# Minibinder variants against D,D-heptose 1,7-bisphosphate phosphatase

The target is D,D-heptose 1,7-bisphosphate phosphatase from the Parcubacteria group.

Target sequence: MTGDKKNRAVFFDRDGVIFAPVKKESSGKQFRETGATRAPYSIAEFLAAGGVMEGAEAVLRALRDRGFLTILATNQPDVGYGHLTREEWERIHAHATSLPFDDMFVCFHGRDDGCDCKKPRPGMLFEAAHKWSIDLTTSYFVGDTESDTGAAKAAGCKSILIDAWYNRDVLSDFKIPHLQDLVKIVR

Starting minibinder: MTDAEFNARLVELWVLMREVRERHGDEALAEPKRQMDAIMRAGEAALRRFEERIRRELLRILR

All structures and binding effects described here are computed predictions, not laboratory measurements.

## 1. p.Met17Arg

The binder's Met17, in helix 1, has no lasting contact with the target. For the p.Met17Arg variant, predicted affinity falls sharply relative to the starting design.

The variant cannot be placed reliably on the target, so there are no new contacts to read. A charged side chain may disturb the binder's own packing here. The starting design remains the current lead.

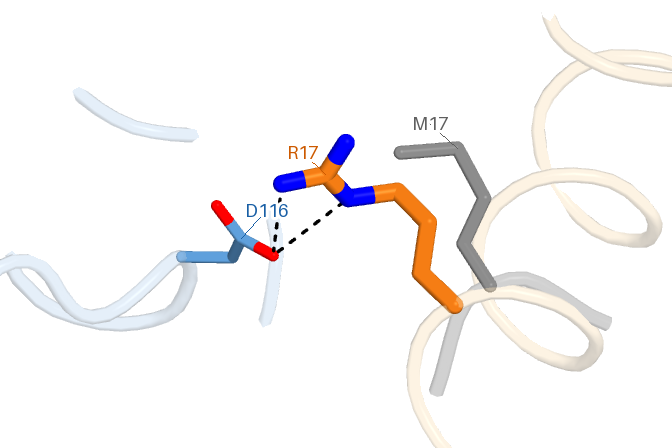
The p.Met17Arg swap near target Asp116, with the old side chain in gray, the new one in orange and target residues in blue. Only one of the repeated predictions is pictured each time, with dashes for its possible hydrogen bonds; only those that persist from model to model count as bonds in the text.

## 2. p.Met40Ile

In helix 2, the binder's Met40 rests against target Phe126. The p.Met40Ile variant's modelled binding outperforms that of the current lead.

Ile40 lies against target Ala154 instead. Isoleucine is shorter and less flexible than methionine, and probably fits well beside alanine's small hydrophobic side chain. This variant becomes the current lead.

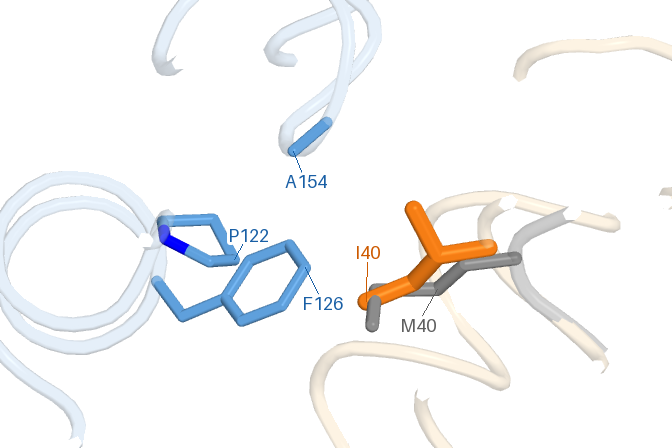
The p.Met40Ile swap with target Pro122, Phe126 and Ala154.

## 3. p.Trp14Phe

The binder's Trp14, in helix 1, lies across target Gly123 and Phe126. With p.Trp14Phe in place, predicted binding is much weaker than for the current lead.

No dependable arrangement of the complex emerges. Glycine leaves room for a broad ring, and this particular lead may rely on the extra surface that tryptophan provides. The swap is dropped.

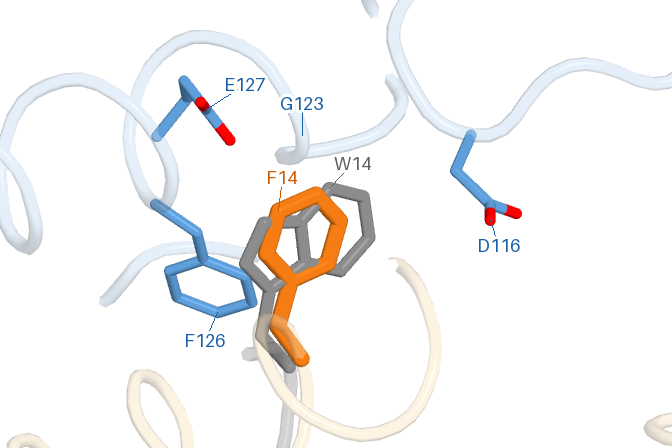
The p.Trp14Phe swap with target Asp116, Gly123, Phe126 and Glu127.

## 4. p.Ala4Ser

Near the start of helix 1, the binder's Ala4 only grazes target Asp135 and Thr137. The p.Ala4Ser swap is predicted to weaken binding greatly.

Ser4 hydrogen bonds to both target residues, and the binder's Trp14 gains a hydrogen bond to target Glu127, but the binder's Asp3 loses its contact with target Thr137. The new bonds may not repay that loss or the cost of displacing water, and serine also favors a helix less than alanine does. Ala4 stays.

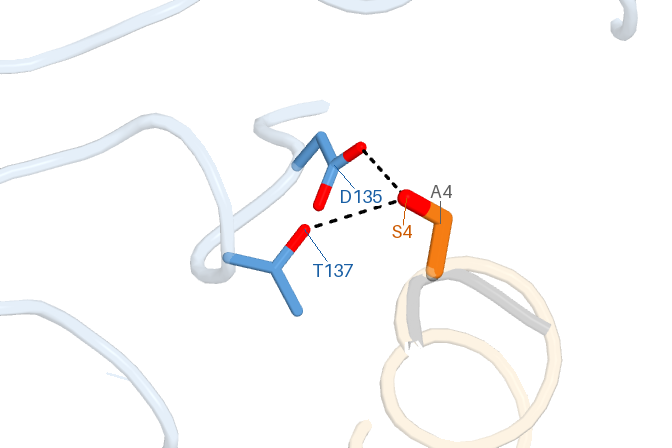
The p.Ala4Ser swap with target Asp135 and Thr137.

## 5. p.Asp3Glu

The binder's Asp3, also in helix 1, sits against target Thr137, a loop residue. For the p.Asp3Glu variant, computed affinity drops far below that of the current lead.

The variant's position on the target is uncertain. Glutamate keeps the charge but is one carbon longer, which suggests that charge alone is not enough and aspartate's short reach matters. The lead keeps Asp3.

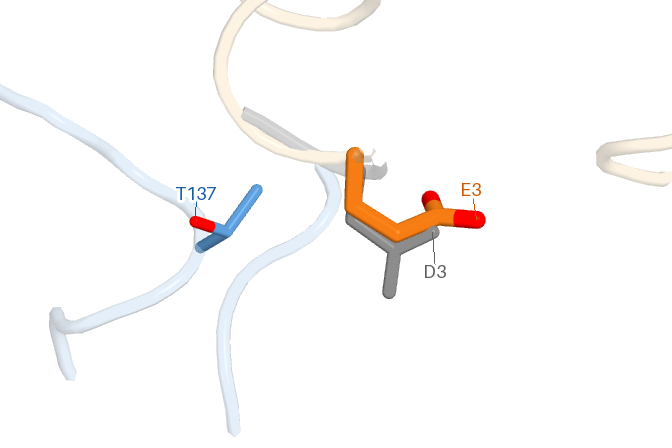
The p.Asp3Glu swap with target Thr137.

## 6. p.Glu52Ala

The binder's Glu52 is in helix 3 and makes no regular contact with the target. The p.Glu52Ala variant's predicted binding roughly parallels that of the current lead.

Ala52 is likewise out of contact. Both residues suit a helix, and the charge here appears to contribute little. The swap is not carried forward.

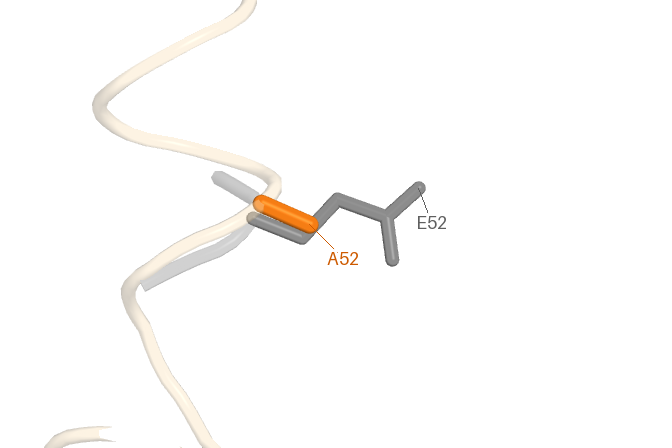
The p.Glu52Ala swap, with no target residue near enough to be drawn.

## 7. p.Asp3Asn

This swap replaces the binder's Asp3, which leans on target Thr137, with a neutral residue of similar size. With p.Asp3Asn in place, modelled binding is far weaker than for the current lead.

Asn3 only brushes target Thr137, and a new hydrogen bond from the binder's Trp14 to target Glu127 does not compensate. Together with the glutamate variant, this suggests that the position needs both aspartate's length and its charge, which may also steady the start of the helix. Asp3 is retained.

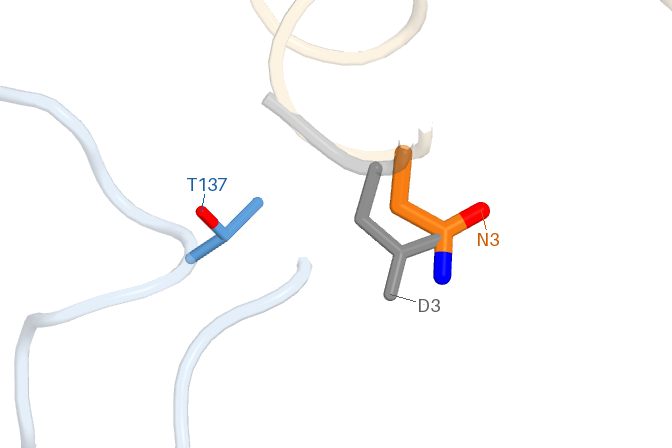
The p.Asp3Asn swap with target Thr137.

## 8. p.Met36Ile

The binder's Met36, in helix 2, makes only glancing contact with target Phe126. The p.Met36Ile swap strengthens predicted binding.

Ile36 has no persistent contact with the target, and the binder's Val11 loses its contact with target His130. The contacts do not explain the gain, though tighter packing within the binder is one possibility. The variant, carrying Ile36 and Ile40, becomes the current lead.

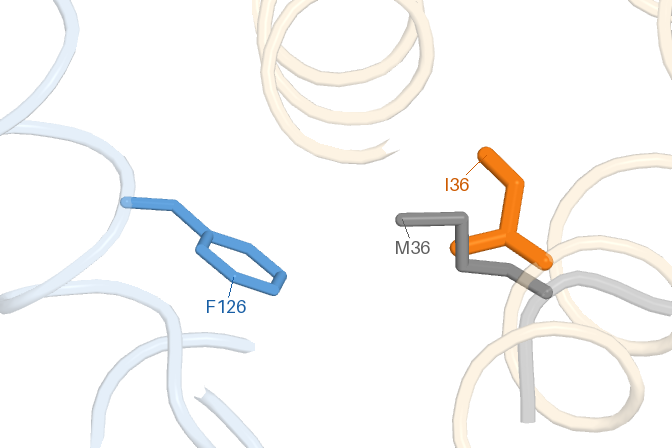
The p.Met36Ile swap with target Phe126.

## 9. p.Arg18Gln

In helix 1, the binder's Arg18 forms a salt bridge with target Glu127. For the p.Arg18Gln variant, expected affinity falls steeply relative to the current lead.

The prediction yields no trustworthy bound structure. Glutamine is shorter and uncharged, so loss of the salt bridge is the likely cause. Arg18 stays.

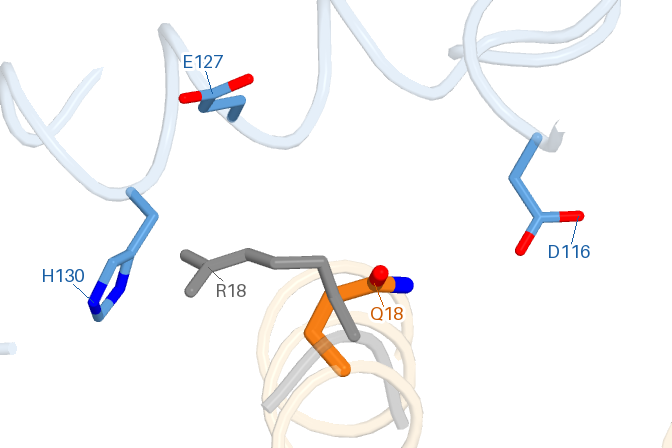
The p.Arg18Gln swap with target Asp116, Glu127 and His130.

## 10. p.Lys33Arg

The binder's Lys33, in helix 2, forms a salt bridge with target Asp116 but also lies near the positive charge of target Arg121. The p.Lys33Arg variant is predicted to outperform the current lead in binding.

Arg33 keeps the salt bridge without the close approach to target Arg121, and the binder's Arg18 now also nestles against target Glu127. Arginine's longer reach and more spread-out charge probably let it pair with the aspartate while meeting less repulsion. This variant becomes the current lead.

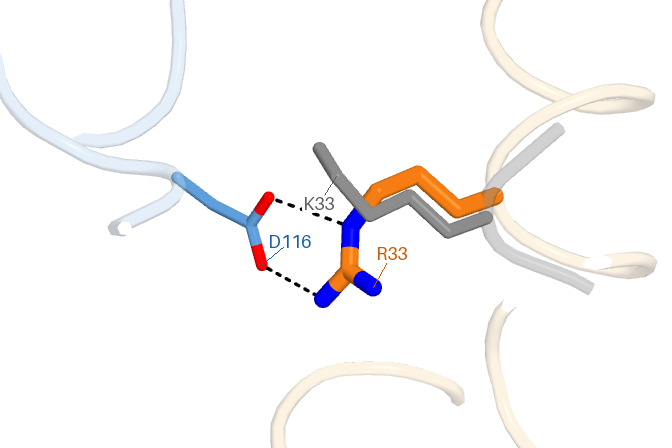
The p.Lys33Arg swap with target Asp116.

## 11. p.Arg18Gln

In the lead carrying Arg33, the binder's Arg18 both lies along target Glu127 and forms a salt bridge with it. With p.Arg18Gln in place, computed binding is much weaker than for the current lead.

Gln18 loses target Glu127 and merely skims target Asp116. The same result in two backgrounds points to a need for a long, positive side chain here. The swap is dropped.

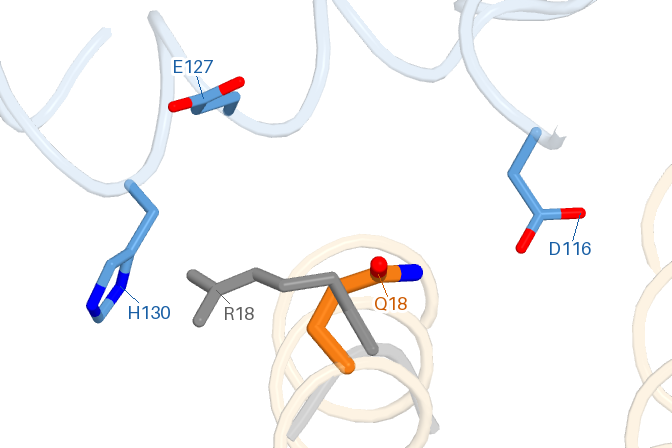
The p.Arg18Gln swap beside target Asp116, Glu127 and His130.

## 12. p.Trp14Phe

The binder's Trp14 now covers target Asp116, Gly123, Phe126 and Glu127. The p.Trp14Phe swap leaves predicted binding about unchanged.

Phe14 touches the same target residues, and the binder's Val11 regains its contact with target His130. This swap was very costly in variant 3, before Ile36 and Arg33 were present. Those changes may steady the interface enough to tolerate a smaller ring, but neither can be credited alone. The lead keeps Trp14.

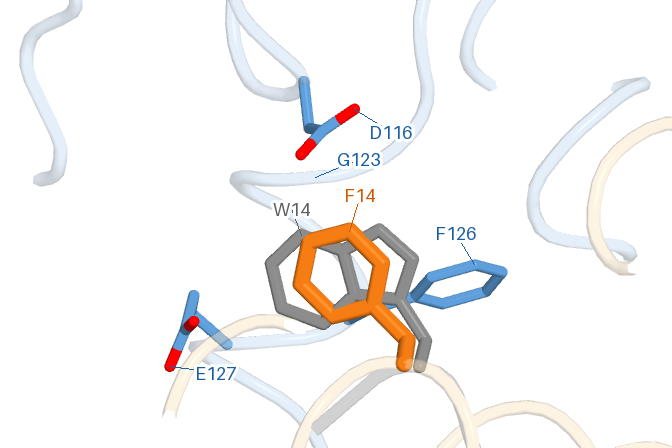
The p.Trp14Phe swap beside target Asp116, Gly123, Phe126 and Glu127.

## 13. p.Arg63Ala

Arg63 is the binder's last residue, in a loop with no sustained target contact. For the p.Arg63Ala variant, modelled affinity falls a long way below that of the current lead.

Ala63 is also out of contact, while the binder's Trp14 no longer reaches target Asp116. The effect is presumably indirect, and the contacts do not readily account for its size. Arg63 is retained.

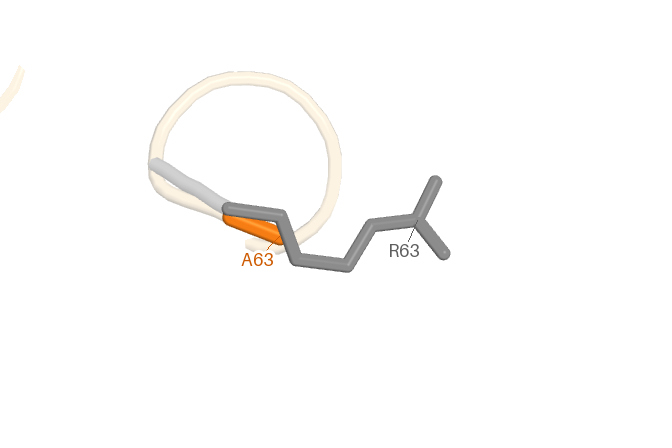
The p.Arg63Ala swap, with no target residue close enough to be shown.

## 14. p.Arg21Phe

The binder's Arg21, in helix 1, hydrogen bonds to the backbone of target Gly114 and forms a salt bridge with target Asp116. The p.Arg21Phe variant's predicted binding underperforms that of the current lead by a wide margin.

The variant has no well-defined position on the target. Phenylalanine can make neither interaction, and its nonpolar ring is probably a poor partner for this acidic loop. Arg21 stays.

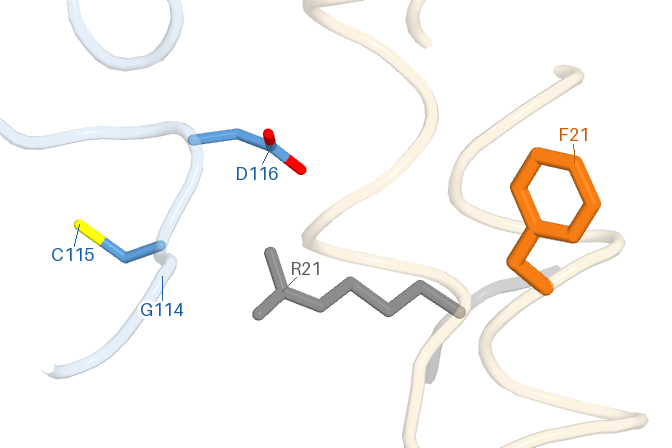
The p.Arg21Phe swap with target Gly114, Cys115 and Asp116.

## 15. p.Met17Arg

In the current lead, the binder's Met17 lightly touches target Asp116. With p.Met17Arg in place, binding is expected to be far weaker than for the current lead.

As in variant 1, the complex cannot be modelled reliably. A nearby aspartate does not guarantee a useful salt bridge: arginine here may upset the binder's packing or crowd the positive side chains already paired with target Asp116. The swap is dropped.

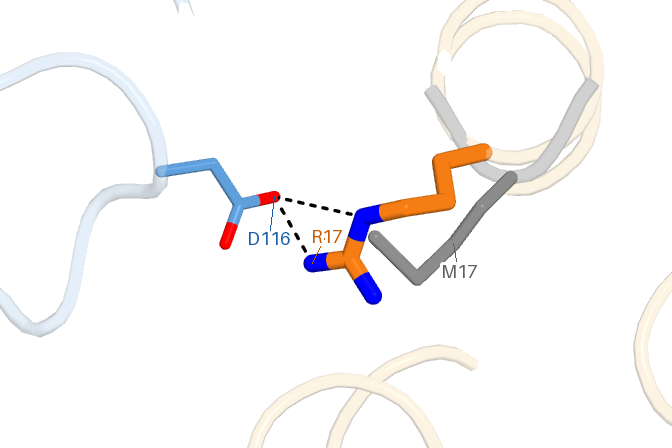
The p.Met17Arg swap beside target Asp116.

## The final design

The best design is variant 10, which carries p.Met40Ile, p.Met36Ile and p.Lys33Arg. Its predicted binding is far better than that of the starting design, and its interface is modelled with confidence.

Final minibinder: MTDAEFNARLVELWVLMREVRERHGDEALAEPRRQIDAIIRAGEAALRRFEERIRRELLRILR

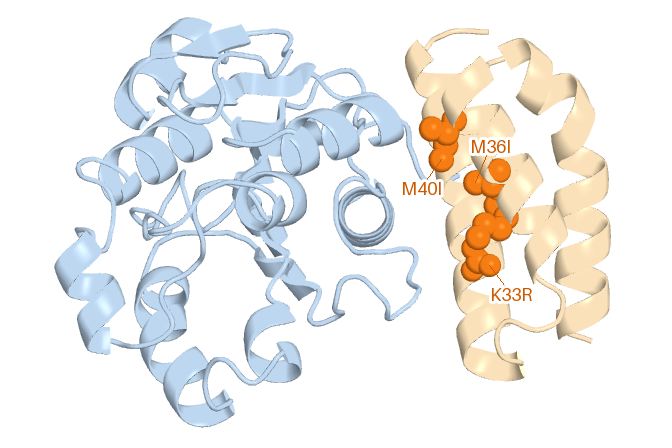
The whole final complex, with the target in pale blue, the binder in pale orange and the side chains that differ from the start as orange spheres.

## What the predictions favor for this target

Binder helix 1 carries most of the interface. At its center, the predictions favor an aromatic ring at position 14 over target Gly123 and Phe126, with tryptophan more dependable than phenylalanine. Around it, the binder's Leu10 and Val11 meet target Phe126, Val11 also meets target Ala129, and Val15 meets target His130. The binder's Asn7 touches target Leu136 and Thr137 and hydrogen bonds to the backbone of target Ala155. These four supporting positions were not varied.

The target's acidic residues call for well-placed positive charges: binder Arg18 for target Glu127, and binder Arg21 and Arg33 for target Asp116. In helix 2, isoleucine is preferred to methionine at position 40, against target Ala154, and at position 36, out of direct contact. Near target Thr137, the predictions favor keeping the binder's Asp3 and Ala4.

Swaps to avoid are those that remove the salt bridges at binder positions 18 and 21, change the length or charge of Asp3, or introduce serine at 4 or arginine at 17. Lack of contact does not make a position free to change: alanine is tolerated at binder position 52 but is predicted to be very costly at 63.